Side-chain replacements in an antibody Fv against a Rhizophagus HMG box protein

The Fv covers a surface of helices and adjoining loops on an HMG box domain-containing protein from Rhizophagus, where a hydrophobic patch lies between polar and basic residues. All structures and binding effects described here are predicted by computation, and none is measured.

Target sequence: MNININDINDDVDALNQEIANGPPLFPAPNIIPELITAQFTRRKCSRGKRRINGYGLFKLFIISQTSANSRVAINKVAGDLWNSATPDNKQEYINLCSQIN

Starting Fv: VH: EVQLQQSGPELVRPGASMKISCKASGYSFDLYEDNWVKQSHGKNLEWIGLINPLFGRTSYNQKFKGKATLTVDKSSSTAYMELLSLTSEDSAVYYCAREVFDFDGYRIFDYWGQGTTLTVSS VL: QAVVTQESALTTSPGETVTLTCRSSTGAVTTVQNANWVQEKPDHLFTGLIGGTSIRNPGVPARFSGSLIGDKAALTITGAQTEDEAIYFCALGVGTRTVFGGGTKLTVL

Predicted complex (target, then binder):
């Protein structure tokens, strides 16, 4: 299977550019619980009691603040940013999950 | 009831600029992205771009950079699109549309404005 | 440059099942393209029906469903009604852009 590496790199570059021009991801913006809760309430409760973890919330915030459609690029960029974040910065998102879950 | 109420139809001369408004009601305006779409003769739809009211982030279809400018006024829950240097090719119906995202992060259009007809003629 | 292609017109009858399709020139449509389906009724009345390939917006009748069939996105109307006569657009995410198809005029006779 031959994935076009140039297309993935272009999507990653576009996503990083949008993130750089958008709101800071750290410290976690205090609007995140309200933003995500509005969207989840609209979607449905029939998905069960699916809990979101700190990384999941971080990724959803990136998705909500960008126009990227590439899931490969989103997963790579979000993963790299999360893995390089400080424990305190990660904890901010973990704490926000309790307001959503 | 979610509503997007657009400004009325406009007849303008070539070379002018004009601004279309999209007043939102029935929801927390700051929490949702606003998209703009052009409908040309025969039903063709083109995505122009979007604006995030929370942080003012815009994203444009490259075709419309330099043609369209998206802004918001949070205090009035109103999104705006300004079209510059109008030509007859800009004659179309323009829509605003609300975007939400789902639990898995997919972007979804839900509510649309009623459209604003722009006619550019000499 | 991505081109999104839909049937130009389809005819069905009340009570029948009809499927509209949406193809991309760039390859198979998967969930990555985030297919959206939008209905246009007379006097420019637009309503978002489905996004994320299969996720129905609140208030959209259950007879509308979205799926992937082969390499295309699909909108299926199970038990079409006369009020479903409309133009249906699909929209696909391509890179950072949204690209609309040409629309399918559905006639219900």
């Amino acid at each position: 299977m031959n994935i076009n590496i140039n297309d993935i790199n272009d999507d990653v570059d576009a996503l990083n550019q949008e993130i750089a021009n958008g709101p800071p991801l750290f410290p976690a913006p205090n609007i995140i619980p309200e933003l995500i809760t509005a969207q989840f309430t609209r979607r449905k409760c029939s998905r069960g009691k699916r809990r979101i973890n700190g990384y999941g919330l971080f990724k959803l915030f990136i998705i909500s603040q960008t126009s990227a459609n590439s899931r490969v690029a989103i997963n790579k960029v979000a993963g790299d940013l999360w893995n390089s974040a400080t424990p305190d910065n990660k904890q901010e998102y973990i704490n926000l999950c309790s307001q959503i879950n | 009831e979610v509503q997007l109420q657009q400004s009325g139809p406009e007849l303008v001369r070539p070379g002018a600029s004009m601004k279309i408004s999209c007043k939102a009601s029935g929801y927390s305006f700051d929490l949702y992205e606003d998209n703009w779409v052009k409908q040309s003769h025969g039903k063709n739809l083109e995505w122009i771009g979007l604006i995030n009211p929370l942080f003012g982030r815009t994203s444009y279809n490259q075709k419309f950079k330099g043609k369209a400018t998206l802004t918001v006024d949070k205090s009035s829950s109103t999104a705006y699109m300004e079209l510059l240097s109008l030509t007859s090719e800009d004659s179309a119906v323009y829509y605003c549309a609300r975007e939400v995202f789902d639990f898995d992060g997919y972007r979804i259009f839900d509510y649309w404005g009623q459209g604003t007809t722009l006619t550019v003629s000499s | 440059q991505a081109v999104v292609t839909q049937e130009s017109a389809l005819t069905t009858s009340p009570g029948e099942t009809v499927t509209l399709t949406c193809r991309s020139s760039t390859g198979a449509v998967t969930t990555v393209q985030n297919a959206n389906w939008v209905q246009e009724k007379p006097d420019h009345l637009f309503t978002g029906l489905i996004g994320g390939t299969s996720i129905r917006n609140p208030g959209v009748p259950a007879r509308f469903s979205g799926s992937l069939i082969g390499d295309k996105a699909a909108l299926t109307i199970t038990g079409a009604q006369t009020e479903d006569e409309a133009i249906y657009f699909c929209a696909l995410g391509v890179g950072t852009r949204t690209v609309f198809g040409g629309g399918t005029k559905l006639t219900v006779l």

Binder residues are marked HC (heavy chain) or LC (light chain), and unmarked residues belong to the target. Numbering is sequential along each chain. Initially, CDR-H1 and CDR-H2 cover Ile31, Leu35 and Phe61, CDR-H3 reaches from Ile36 to Arg71, and the LC meets Arg42 and Asn69. Each candidate is made from and compared with the incumbent, the best design so far.

1. HC R98Y ranks far worse. HC Arg98, at the base of CDR-H3, lies near the like-charged Arg42, yet removing its charge leaves no reliable binding pose. The contacts do not explain this; the arginine may support the loop's shape.

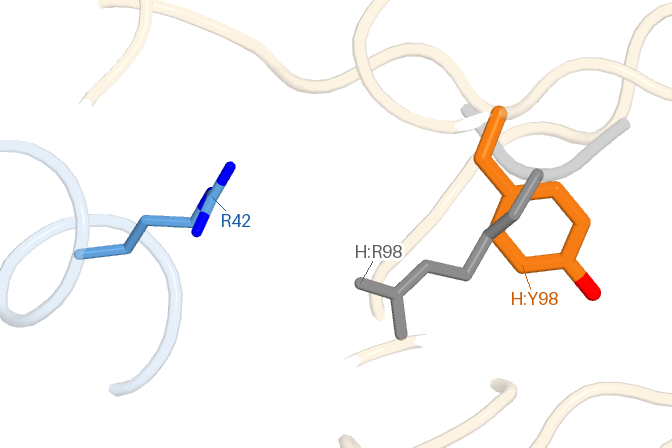
HC R98Y near Arg42, with the old side chain gray, the new one orange and target residues blue, as in all close-ups. Here and below, any dashes link polar atoms that lie close in one sampled model; the text counts only contacts that most of the models share.

2. HC R98K with LC P58D/G93E is computed to be strongly unfavorable. LC Pro58 in CDR-L2 originally rests against Arg42, and LC Gly93 in CDR-L3 grazes Asn69. Although lysine retains the HC charge, the complex cannot be modelled with confidence, and no single replacement can be blamed.

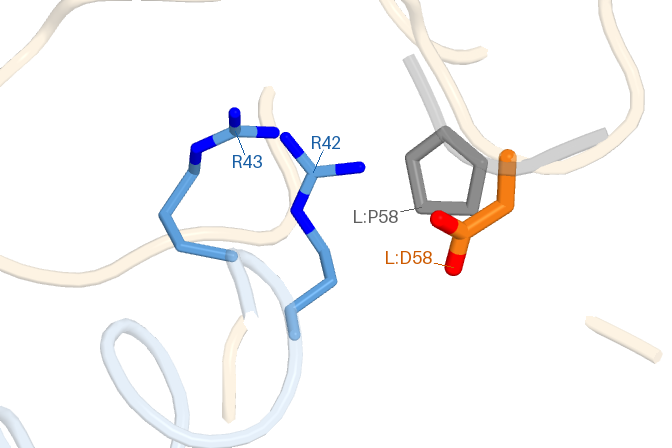
LC P58D with Arg42 and Arg43, overlaid on the earlier pose.

3. HC L31A/T58I ranks far below the incumbent, with an uncertain pose. HC Leu31 in CDR-H1 packs against Glu34 and Leu35, whereas HC Thr58 in CDR-H2 makes no stable contact. Alanine may be too short to cover this helical patch, though its effect is not isolated.

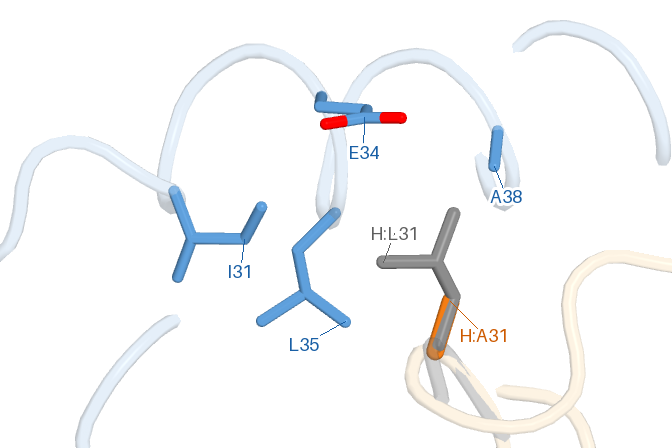
HC L31A with Ile31, Glu34, Leu35 and Ala38, overlaid on the earlier pose.

4. HC F103A/G105N also ranks far worse and yields no dependable pose. In CDR-H3, HC Phe103 lies against Phe40 and Arg50, and HC Gly105 brushes Ile63 and Arg71. Lost packing or crowding at the glycine position could be responsible.

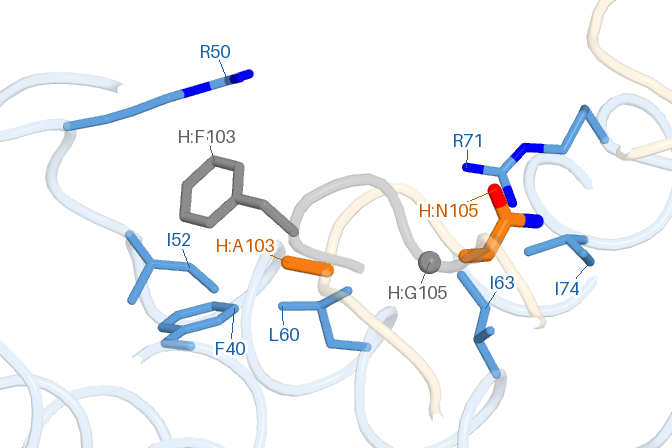
HC F103A/G105N near Phe40, Arg50, Ile63 and Arg71, overlaid on the earlier pose.

5. HC D102Y/F103G/D110Y is computed to be highly unfavorable, and the Fv cannot be placed reliably. These CDR-H3 replacements remove the aspartate against Arg43, the ring against Phe40 and the salt bridge to Arg42. Losing two acids beside a basic surface plausibly contributes.

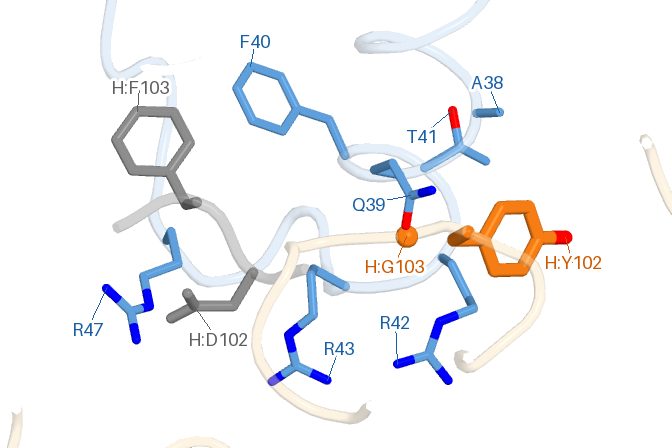
HC D102Y/F103G near Phe40, Arg42 and Arg43, overlaid on the earlier pose.

6. HC D104S with LC N57Q ranks worse. HC Asp104 in CDR-H3 forms a salt bridge with Arg47 and a backbone hydrogen bond to Arg71, whereas serine only packs against Arg71. In CDR-L2, glutamine loses the hydrogen bond from LC Asn57 to Arg42. Either polar loss could account for the decline.

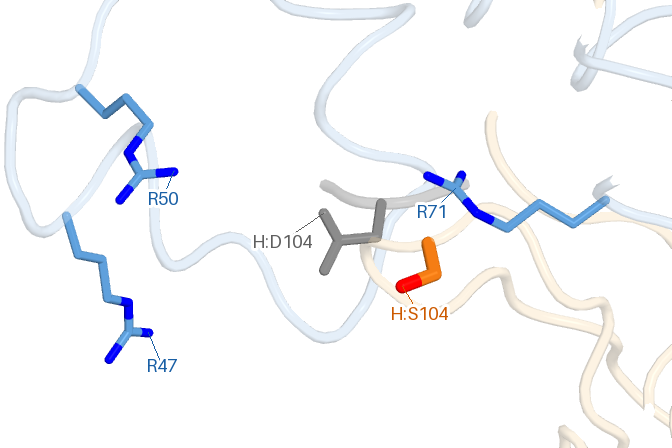
HC D104S with Arg47, Arg50 and Arg71.

7. HC F103H with LC G95K ranks much worse, without a credible pose. Histidine puts a more polar ring at the Phe40 contact. LC Gly95 in CDR-L3 hydrogen-bonds to Asn69 through its backbone, in an arrangement that may leave no room for lysine.

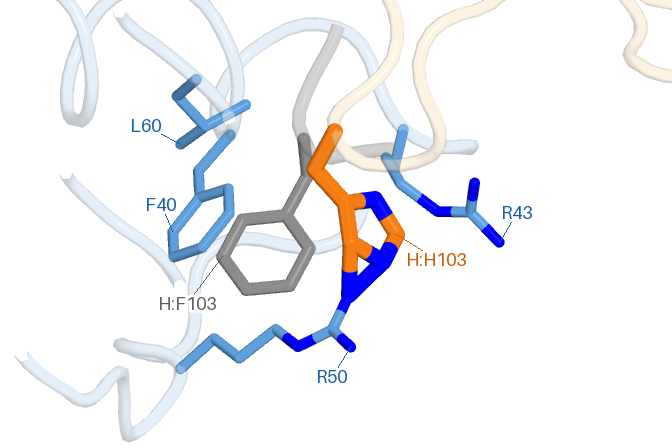
HC F103H with Phe40, Arg43, Arg50 and Leu60.

8. HC R57H/V100L is computed to be strongly unfavorable, and its pose is unresolved. HC Arg57 in CDR-H2 forms a salt bridge with Glu18 and a hydrogen bond to the Gln65 backbone, while HC Val100 in CDR-H3 packs against Arg42. Histidine, shorter and mostly neutral, probably cannot supply that bridge, although the bulkier leucine may also matter.

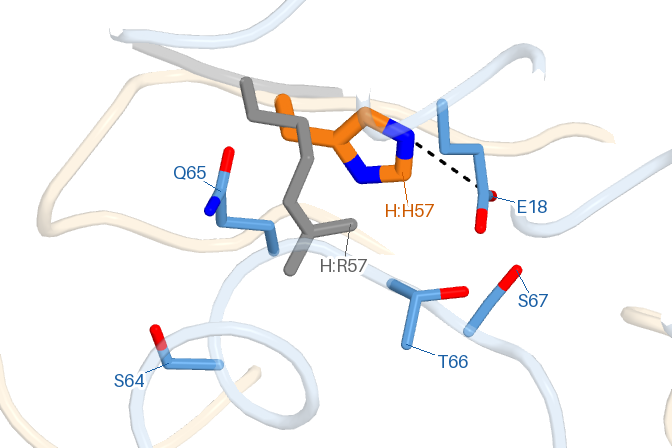
HC R57H with Glu18 and the segment from Ser64 to Ser67.

9. HC F103P with LC V32D ranks better and becomes the incumbent. Proline retains the Phe40 contact and exchanges Arg50 for Gln39, so an aromatic ring is not essential here. In CDR-L1, where valine only skims the target, LC Asp32 packs against Ser70 and Arg71 and hydrogen-bonds to the Arg71 backbone. HC Phe101 gains Leu60, and HC Asp102 and Asp104 form salt bridges with Arg43 as the Arg47 bridge disappears. A stiffer CDR-H3 and an acid near Arg71 may both help.

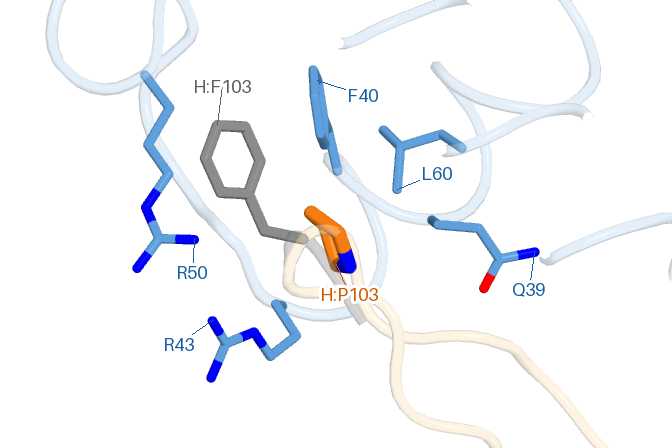
HC F103P with Gln39, Phe40, Arg43, Arg50 and Leu60.

10. HC L31F/Y106R with LC Q33N is computed to be favorable, and all three replacements are carried forward. HC Phe31 keeps leucine's contacts with Ile31, Glu34 and Leu35, adding Ala38 and a backbone hydrogen bond to Gln39. In CDR-L1, LC Asn33 bonds to the Ile5 backbone, where glutamine had no stable partner. HC Arg107 gains contacts with Ser67 and Ala68. These additions appear to outweigh the loss of both Arg43 salt bridges and a change in CDR-H3, where HC Arg106 trades tyrosine's hydrogen bond and packing with Arg71 for a like-charge approach.

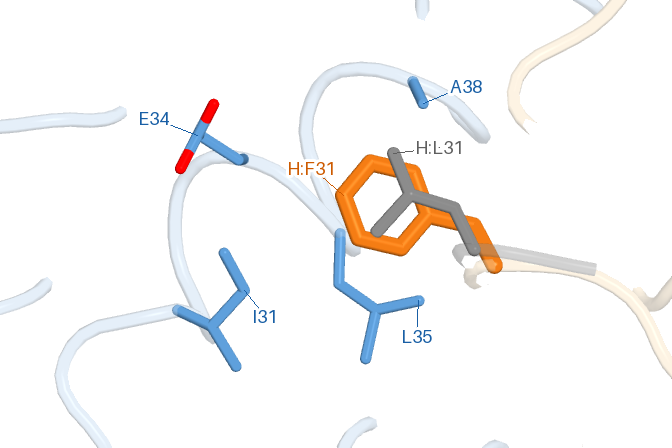
HC L31F with Ile31, Glu34, Leu35 and Ala38.

11. HC L50F with LC A28L/R97K ranks worse. In CDR-H2, phenylalanine turns a marginal Ser67 contact into packing against Thr66 and Ser67. However, LC Leu28 in CDR-L1 loses alanine's backbone hydrogen bond to Asn6, and LC Lys97 in CDR-L3 loses arginine's packing against Ile3. A looser hold on the target's N-terminus is a plausible cause.

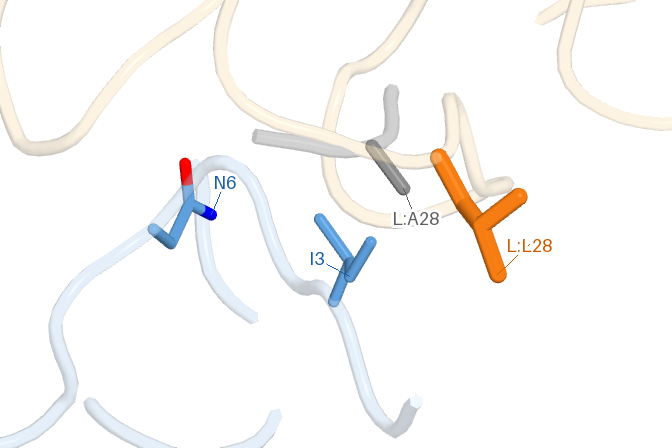
LC A28L with Ile3 and Asn6.

12. HC I108E is computed to be unfavorable. This CDR-H3 isoleucine only grazes Arg43, and glutamate forms no salt bridge or other lasting contact. Elsewhere, HC Phe31 loses Ile31 and LC Asp32 loses its Arg71 packing, while HC Phe55 and LC Asp32 gain other contacts. These mixed changes offer no clear explanation.

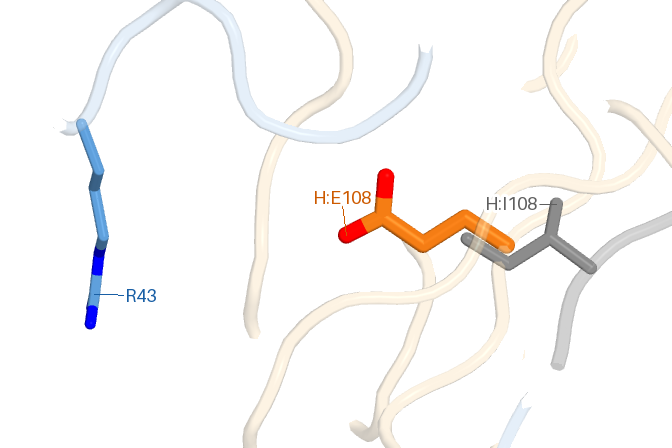
HC I108E near Arg43.

13. HC S59D with LC N34T ranks far worse, and the pose shifts. LC Asn34 in CDR-L1 hydrogen-bonds to both the side chain and backbone of Asn69, and threonine keeps neither bond. In CDR-H2, HC Ser59 lightly touches Glu18 and Ser67, whereas aspartate only brushes Asn69. Packing against Gln39 and Phe40 also diminishes. The missing bonds or repulsion from Glu18 could drive the shift.

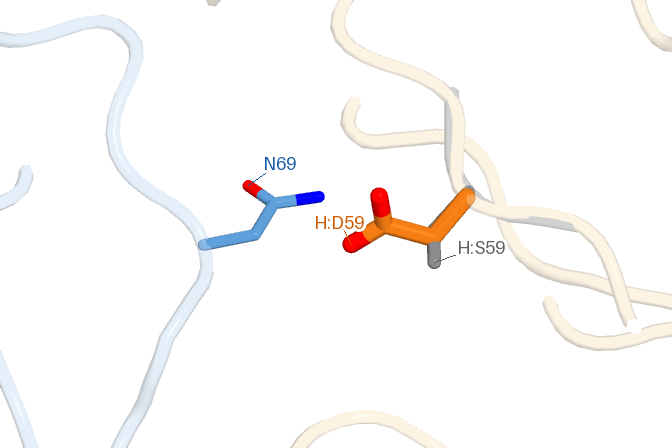
HC S59D near Asn69, with the old binder overlaid on the new pose.

14. HC L50F alone ranks about level with the incumbent and is not retained. The ring again packs against Thr66 and Ser67, but HC Arg57 gives up Thr66 while gaining a bond to the Glu18 backbone, suggesting an even trade. This points to the LC replacements as the cost in candidate 11.

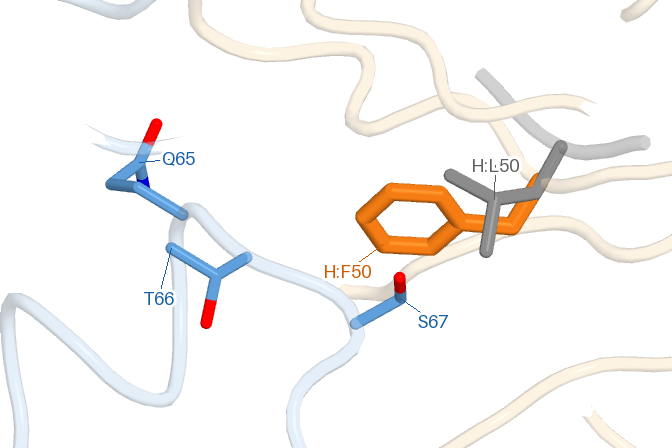
HC L50F with Gln65, Thr66 and Ser67.

15. LC D32G is computed to be strongly unfavorable. In the incumbent, LC Asp32 hydrogen-bonds to Ser70 and the Arg71 backbone and packs against both residues, while glycine makes only glancing contact. HC Tyr32 and HC Pro103 also lose packing, and gains elsewhere do not compensate. This single replacement supports an anchoring role for the aspartate.

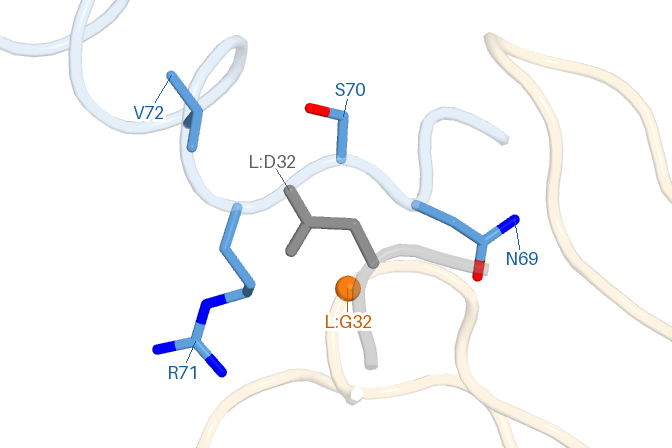
LC D32G with Asn69, Ser70, Arg71 and Val72.

16. HC F31Y/R57K with LC R97H ranks worse. Tyrosine adds a hydrogen bond to Glu34 but loses Ile31. Lysine preserves the Glu18 salt bridge and the Gln65 backbone bond, but no longer packs against Gln65 or Thr66. Histidine exchanges Ile3 packing for a backbone bond to Asn69, and HC Arg107 loses two hydrogen bonds. The new polar contacts seem insufficient to offset these losses.

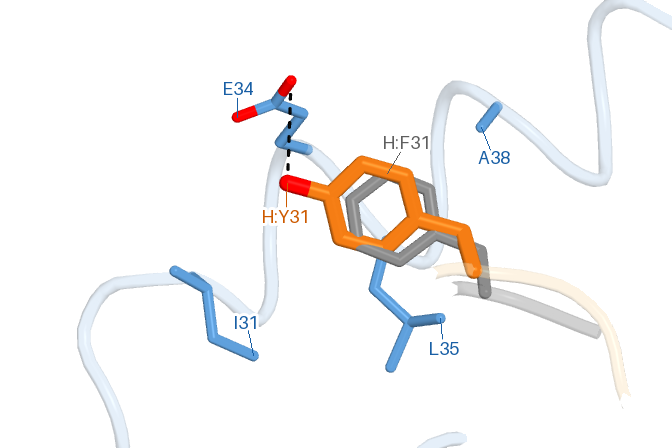
HC F31Y with Ile31, Glu34, Leu35 and Ala38.

17. LC T98W ranks better and is retained. This CDR-L3 threonine has no stable target contact, and tryptophan only brushes Asn69, while LC Asn33 gains a hydrogen bond to Asn6. Direct contact explains little, so the large ring may act by settling the neighboring loops.

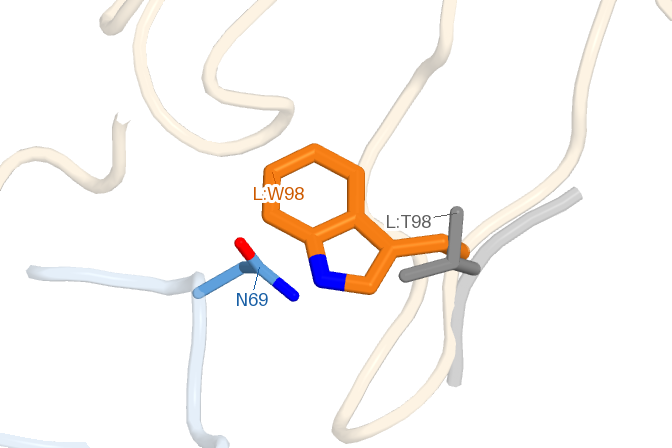
LC T98W near Asn69.

The best design overall is candidate 17, carrying HC L31F/F103P/Y106R and LC V32D/Q33N/T98W. It ranks far better than the starting Fv, and its interface is predicted with confidence.

Final Fv: VH: EVQLQQSGPELVRPGASMKISCKASGYSFDFYEDNWVKQSHGKNLEWIGLINPLFGRTSYNQKFKGKATLTVDKSSSTAYMELLSLTSEDSAVYYCAREVFDPDGRRIFDYWGQGTTLTVSS VL: QAVVTQESALTTSPGETVTLTCRSSTGAVTTDNNANWVQEKPDHLFTGLIGGTSIRNPGVPARFSGSLIGDKAALTITGAQTEDEAIYFCALGVGTRWVFGGGTKLTVL

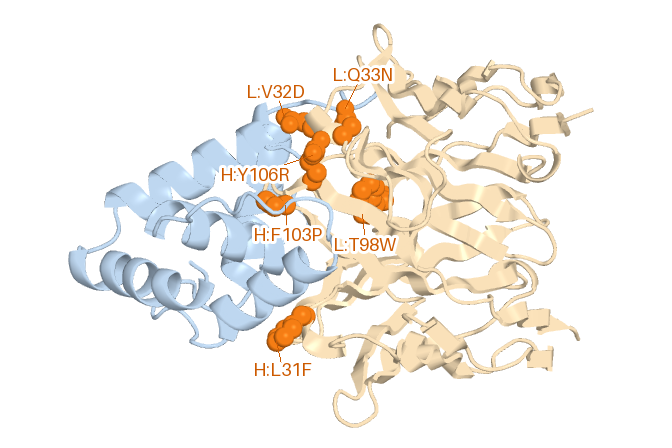
The final complex, with the target pale blue, the binder pale orange and side chains that differ from the start as orange spheres.

The predictions favor hydrophobic coverage of the target's helices: HC Phe31 over Ile31, Leu35 and Ala38, HC Phe55 against Pro23 and Phe61, HC Phe101 among Ile36, Phe40, Leu60 and Ile63, and HC Pro103 against Phe40. Around this core, they favor HC Arg57 paired with Glu18, HC Asp110 paired with Arg42, and HC Arg107 bonding to the backbone at Ile63, Thr66 and Ala68.

On the LC, the preferred side chains at the polar contacts are compact: Asp32 at the target's Ser70 and Arg71, Asn34 and Gly95 at its Asn69, and Ala28 and Asn33 at its N-terminus. LC Trp98 is favored despite little direct contact. Support is clearest for LC Asp32 and LC Trp98, since many other positions change only in combination or not at all.

The predictions argue against stripping the side chain from LC position 32, replacing HC Arg98 merely to relieve a like charge, or adding an unpaired acid at HC position 108. Extra bulk at HC position 50 brings no computed benefit, and candidates that give up established bonds to Asn69 or Glu18 rank far worse.